The starting design was a 79-residue minibinder with two helices joined by a long, acidic loop. Its target was a Chloroflexota protein containing the DNA-binding domain of a methylated-DNA-[protein]-cysteine S-methyltransferase.

The target: MAKSRSDEQLTYDVFDTDMGWVAIVGGDQGIVRASLPEATPETALDFVQPEVSMAIHSPDEYVDARMLIAAYCAGEAVDLTNIPIDTRDATPFTRNAWEACRSIPAGETRSYGWLAEQAGNVKAARGAGQAMARNKLALLVPCHRVVSSTGALHGFGGAGLPLKSRLLGMEANR

The starting binder: SSSSSSSLSSAEAALEARRRRRRRLALERARSYRDFFDRYGDDEGEGEGADDEDDELFWASLERIFDLKDRIFSLLANL

The predicted pose of the binder on its target:
Amino acid sequence: MAKSRSDEQLTYDVFDTDMGWVAIVGGDQGIVRASLPEATPETALDFVQPEVSMAIHSPDEYVDARMLIAAYCAGEAVDLTNIPIDTRDATPFTRNAWEACRSIPAGETRSYGWLAEQAGNVKAARGAGQAMARNKLALLVPCHRVVSSTGALHGFGGAGLPLKSRLLGMEANR
Amino acid sequence: SSSSSSSLSSAEAALEARRRRRRRLALERARSYRDFFDRYGDDEGEGEGADDEDDELFWASLERIFDLKDRIFSLLANL
């Protein structure tokens, strides 16, 4: 199993974006936890518990990540896969599922079955679903790009694009 | 509240309604998330469902979590 990072000092930042407040926590190898945008800094920090309780506030360590995340939240076409993440605390299956999820290009979707196959167990579609629900790295692991074929569309009837991609595209055309 | 609403424009009222909807959805998402992990835990992901009905419940519960997440995103962004 992957080794825990037991002796690393965690750091964090919390910052405002056009979509709300985002909190991130990281160590020597990258970000270990990231919140969705939230209404307040307090709720963003709650999302990154317990890691943030062991972390020192160190915004200067996160200038690049903060700029990329803020640009993404402002609707810019940025590549968040350049932000280092540290998934050593996840099981090998979950880590592989998160990495495969990161490989899905913006504007595309994949099934849970595809994700399970990429993660090394074609029979573990439910496990892939749990890996996405367990996602501790909001936005950085873009779980919204993984969909079921039956639940992907409401009112559109298209090629299985996630609702978020459609709404972002609609707002970008205004 | 009643008297403060008499001074709000249509745009301000719409923004306030979006904020209220977002808060409701966030709370519903938190409940759905808690219920999902209480039922399925970490170990169930590599196992099989108990039967077809349980498998349908699993996928519906998971889809609910992500549907609520996407709806919250839609209400947060200027996008």

The binder's second helix laid Phe58, Trp59, Leu62 and Phe66 against the target's Tyr112 and the helix running from Ala125 to Arg134. The first helix added Phe36 and Phe37, while loop aspartates paired with the target's Arg126 and Arg134.

All structures and binding effects here came from computation, not experiment. Each swap was made in the binder's current lead, and the contact partners named belong to the target.

## Mutant 1

We begin with Glu44 to Leu and Phe66 to Leu. Glu44 had grazed Arg126 and Gln130, while Phe66 had rested on Met132, Ala133 and Cys143. The predicted outcome was a loss of binding. No reliable pose emerged, perhaps because leucine could not fill the ring's space.

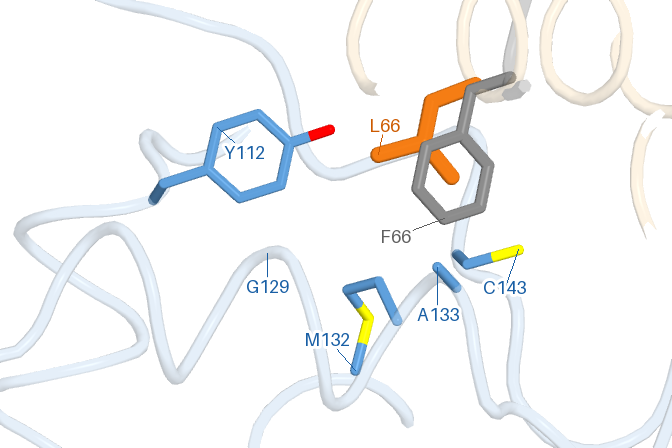
Phe66 to Leu near the target's Met132, Ala133 and Cys143, with the old side chain gray, the new one orange and target residues blue. Here and below, any dashes link polar atoms that lie close in one sampled model; the text goes by what most predictions agree on, which may be fewer bonds.

## Mutant 2

Next came Arg22 to Leu, Asp54 to Pro and Glu63 to Ile. Arg22 had formed a salt bridge with Glu38, Asp54 another with Arg126, and Glu63 had brushed Ser148. With these swaps, modelled binding declined. The binder's placement was uncertain, and giving up charge pairs was a plausible cause.

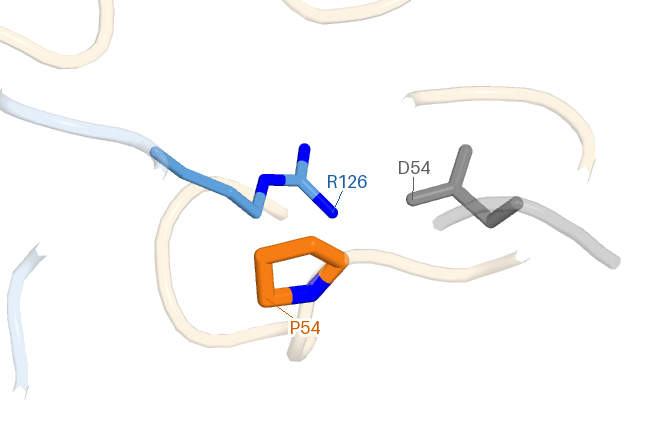
Asp54 to Pro beside the target's Arg126.

## Mutant 3

This mutant combined Phe58 to Arg, Glu63 to Tyr and Phe66 to Ala. Phe58 had lain against Arg126 and Gln130, Glu63 near Ser148, and Phe66 on the Met132 patch. Binding was expected to decrease. The pose was unresolved, possibly because both rings were gone and Arg58 would face another positive charge.

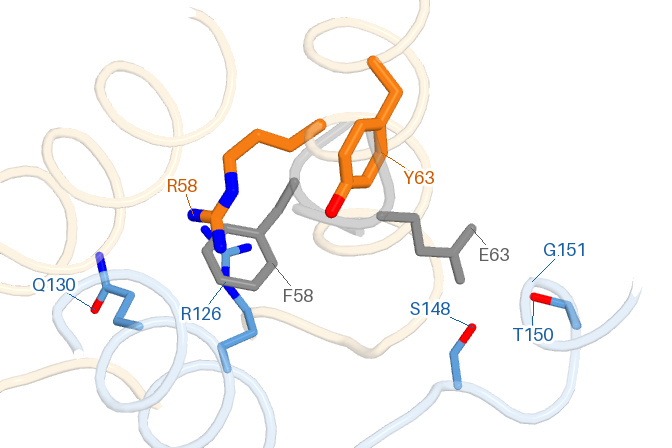
Phe58 to Arg and Glu63 to Tyr near the target's Arg126, Gln130 and Ser148.

## Mutant 4

Here we had Gly41 to Ala, Phe58 to Trp and Leu62 to Ala. Gly41's backbone had hydrogen-bonded to Gln130, Phe58 had covered Arg126 and Gln130, and Leu62 had met Tyr112 and Gly129. The modelled variant seemed a weaker binder. It had no dependable pose; a larger ring may not have made up for a shortened neighbour.

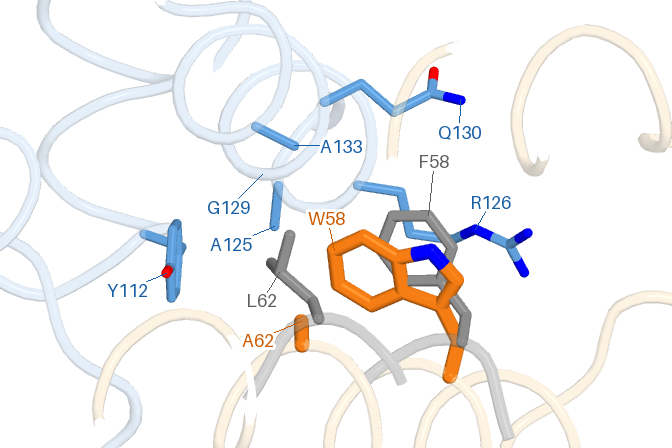
Phe58 to Trp and Leu62 to Ala by the target's Tyr112, Arg126, Gly129 and Gln130.

## Mutant 5

The swaps were Arg22 to Tyr, Glu48 to Tyr and Phe58 to Ser. Arg22 had paired with Glu38, Glu48 had lacked a regular partner, and Phe58 had leaned on Arg126 and Gln130. The computed result was poorer engagement. The binder could not be placed reliably, and losing either the salt bridge or the ring could have been responsible.

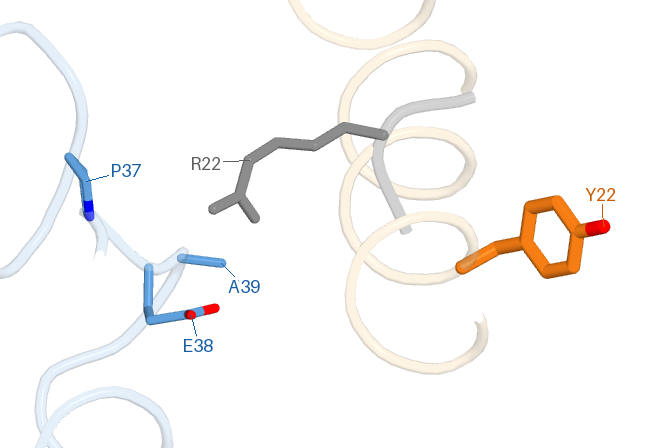
Arg22 to Tyr near the target's Pro37, Glu38 and Ala39.

## Mutant 6

Phe37 to Leu came with Phe73 to Tyr. Phe37 had touched Ala133 and Arg134, and Phe73 had sat on Met19, Leu36 and Pro37. Predicted binding fell. The pose was in doubt, but leucine offers less surface, and tyrosine's hydroxyl may have suited that greasy patch poorly.

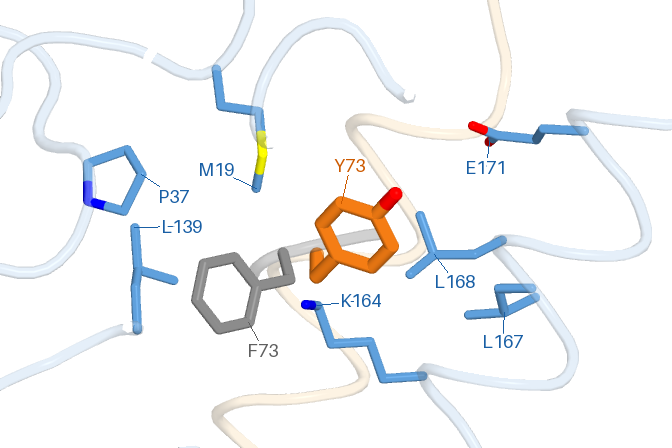
Phe73 to Tyr near the target's Met19, Pro37 and Leu167.

## Mutant 7

Then came Asp43 to Leu and Leu79 to Gln, where neither old residue had kept a steady hold on the target. Binding was expected to increase greatly, and this became the current lead.

Leu43 packed against Arg126 and Gln130, and its backbone hydrogen-bonded to Gln130, while Gln79 stayed free. The pose shifted: binder Glu44 reached Thr91, Tyr40 lost its bond to Gln130, and Asp54 lost its salt bridge. Leucine probably helped by covering the nonpolar stems of long polar side chains, though it was never tried alone.

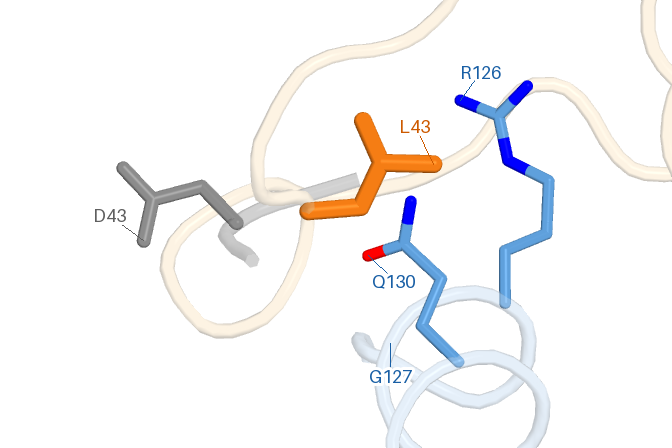
Asp43 to Leu by the target's Arg126, Gly127 and Gln130.

## Mutant 8

This one carried Phe37 to Met, Phe58 to Val and Leu62 to Gln. Phe37 had contacted Gln130 and Arg134, Phe58 had met Arg126 and Gln130, and Leu62 had covered Gly129. In the model it seemed a far weaker binder. No clear pose remained, plausibly because nonpolar cover over the target's helix had thinned.

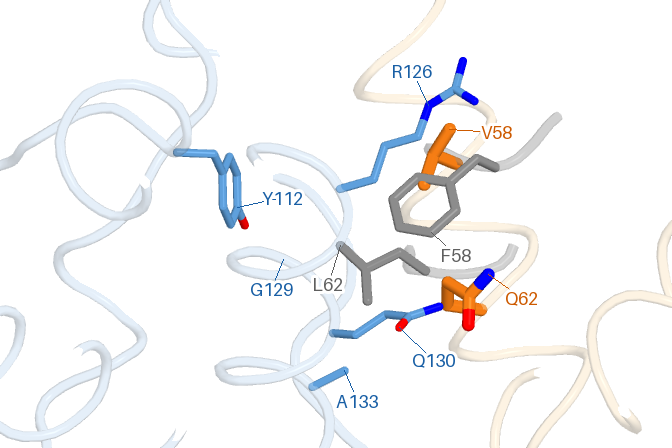
Leu62 to Gln and Phe58 to Val near the target's Arg126, Gly129 and Gln130.

## Mutant 9

We turn to Glu48 to Asp, Asp67 to Glu and Asn78 to Ser. Glu48 had skimmed Lys123, Asp67 had skimmed Leu161, and Asn78 had made no lasting contact. The predicted outcome was an improvement, making this the current lead. The new residues behaved much like the old, although binder Glu63 now lay against His154. The contacts did not clearly explain the gain.

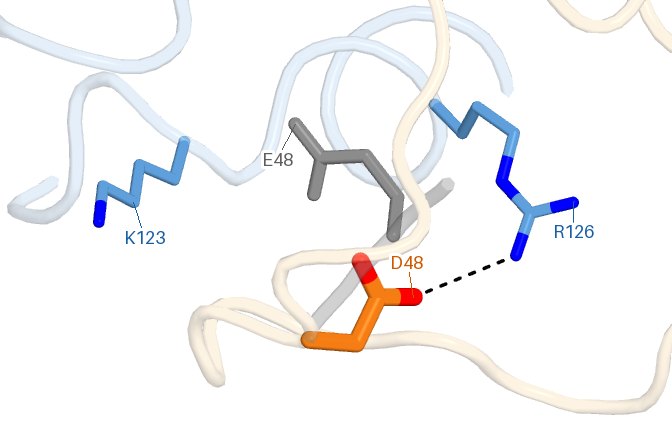
Glu48 to Asp near the target's Lys123 and Arg126.

## Mutant 10

Leu43 to Gly was joined by Asp52 to Ser and Phe73 to Leu. Leu43 had covered Arg126 and Gln130, Asp52 had formed a salt bridge with Arg126, and Phe73 had met Met19, Leu163 and Arg166. Modelled binding declined sharply. The pose was unreliable, and lost packing, lost charge or both could have been to blame.

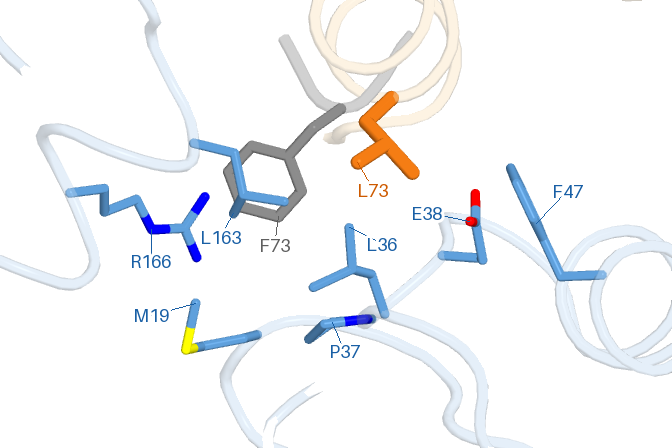
Phe73 to Leu near the target's Met19, Leu163 and Arg166.

## Mutant 11

Now came Leu43 to Ile, Glu44 to Ile and Glu63 to Asp. Leu43 had rested on Arg126 and Gln130, Glu44 had hydrogen-bonded to Thr91, and Glu63 had touched His154 and Gly155. Binding was expected to drop steeply. No trustworthy placement appeared; adjacent isoleucines, branched close to the backbone, may have distorted the loop.

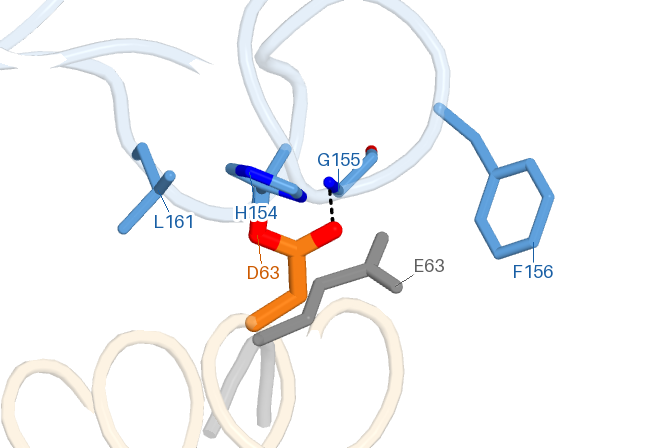
Glu63 to Asp near the target's His154, Gly155 and Leu161.

## Mutant 12

The swaps here were Tyr33 to Arg, Phe36 to Leu and Glu53 to Gln. Tyr33 had leaned on Ala133 and Phe36 on Gln130, while Glu53 had only brushed the surface around Ala125. The modelled variant appeared much weaker. Its pose was undetermined, perhaps because the first helix needed those rings to seat itself.

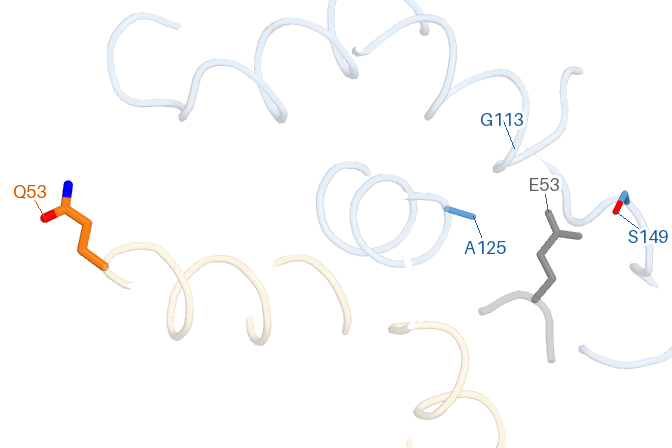
Glu53 to Gln near the target's Gly113, Ala125 and Ser149.

## Mutant 13

Glu46 to Asp was paired with Glu63 to Ala. Glu46 had grazed Asn121 and Ala124, and Glu63 had lain on His154 and Gly155. The computed effect was a loss. Asp46 hydrogen-bonded to Asn121, but Ala63 fell out of contact and binder Trp59 left His154. Binder Glu44 also gave up packing on Thr91 and bonded to Thr94. The lost packing may have outweighed the new bonds.

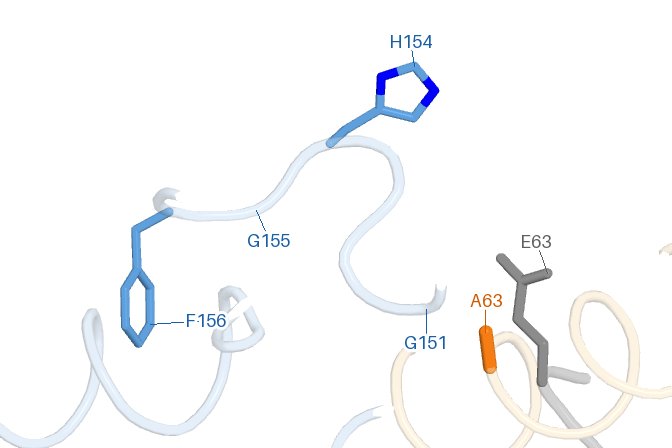
Glu63 to Ala near the target's His154 and Gly155.

## Mutant 14

Next were Arg22 to His, Phe37 to Val and Phe58 to Glu. Arg22 had paired with Glu38, and the phenylalanines had together covered Arg126, Gln130, Ala133 and Arg134. Predicted binding fell a long way. With no firm pose, we can only suspect that a charge complementing the target's arginine was no substitute for the missing rings and salt bridge.

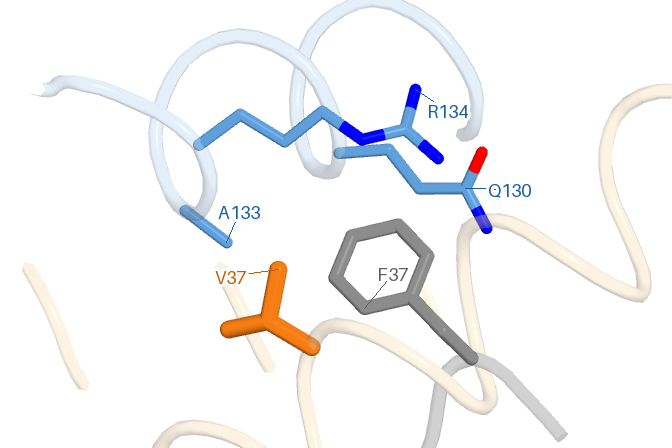
Phe37 to Val by the target's Gln130, Ala133 and Arg134.

## Mutant 15

This mutant had Asp42 to Asn, Leu43 to Ala and Glu63 to Asp. Asp42 had paired with Arg134, Leu43 had covered Arg126 and Gln130, and Glu63 had reached His154 and Gly155. Binding was expected to decrease greatly. The placement was uncertain, possibly because the loop had lost both charge and bulk.

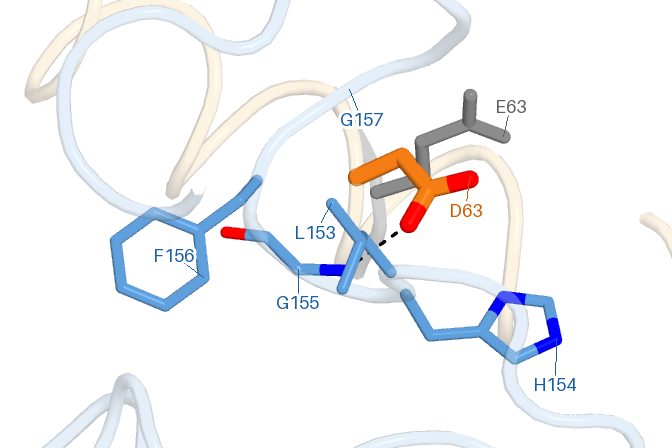
Glu63 to Asp beside the target's His154, Gly155 and Phe156.

## Mutant 16

Gly41 to Asn came with Leu43 to Arg. Both old residues had hydrogen-bonded to Gln130 through their backbones, and Leu43 had also packed against it and Arg126. The modelled variant seemed a far poorer binder. No convincing pose emerged; the loop may have needed glycine's flexibility, and arginine would offer like charge to the target's Arg126.

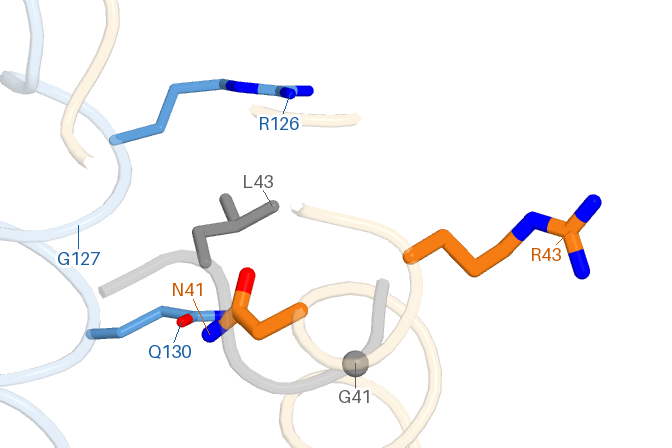
Gly41 to Asn and Leu43 to Arg by the target's Arg126, Gly127 and Gln130.

## Mutant 17

Here we had Asp48 to Ser and Phe66 to Ser. Asp48 had lightly touched Lys123, and Phe66 had rested on Met132 and Ala133. The predicted outcome was a large loss. The pose shifted, with Ser48 still brushing Lys123 and Ser66 only skimming Phe156 and Gly157. Uncovering the Met132 patch was the likelier cause, consistent with the earlier mutants carrying leucine or alanine at position 66.

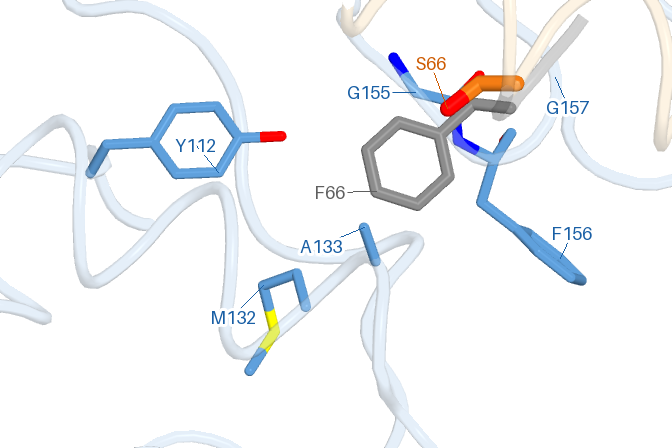
Phe66 to Ser near the target's Met132, Ala133, Phe156 and Gly157.

## Mutant 18

The swaps were Gly47 to Asp, Lys69 to Gln and Leu76 to Ala. Gly47 had grazed Asn121 and Lys123, Lys69 had lain on Leu36, and Leu76 on Glu38 and Ala39. Modelled binding improved, and this became the current lead.

Gln69 and Ala76 kept the same partners, while Asp47 hydrogen-bonded to Asn121 and packed against Lys123. Binder Asp48 settled onto Lys123 and Ala124, although Asp55 lost its salt bridge to Arg126 and Glu63 left His154 and Gly155. A better-seated loop was a plausible explanation, but no swap was isolated.

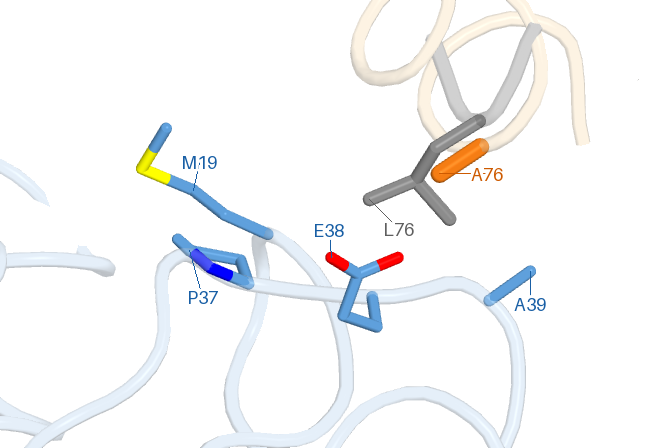
Leu76 to Ala near the target's Pro37, Glu38 and Ala39.

## What the predictions favored

The best design was mutant 18, which also carried the swaps of mutants 7 and 9. It had a confidently modelled interface and was predicted to bind far better than the start.

Its sequence: SSSSSSSLSSAEAALEARRRRRRRLALERARSYRDFFDRYGDLEGEDDGADDEDDELFWASLERIFELQDRIFSLAASQ

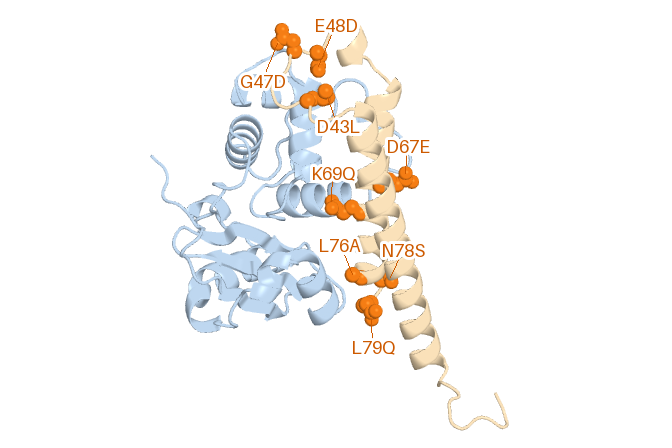
The whole final complex, with the target pale blue, the binder pale orange and side chains that differ from the start as orange spheres.

Since swaps always came in groups, the advice on any one position is an inference. The predictions favored nonpolar cover over the target's helix from Ala125 to Arg134. On the binder, that meant Leu43, Trp59 and Leu62, with rings at 33, 36, 37, 58 and 66. Binder Phe73 covered a separate patch around the target's Met19 and Leu163.

Around that core, they favored matched charges: binder Asp42 with the target's Arg134, Asp48 and Asp52 with its Arg126, and Arg22 with its Glu38. The binder's loop also supplied hydrogen bonds, from Gly41 and Leu43 to the target's Gln130, from Glu44 to its Thr91, and from Asp47 to its Asn121.

They disfavored shrinking the rings, making the core polar, or placing arginine opposite the target's Arg126. Every mutant that replaced the binder's Gly41, Leu43, Phe58 or Phe66 was predicted to bind worse. The predicted gains came from mutants that kept this core and changed loosely engaged or peripheral positions.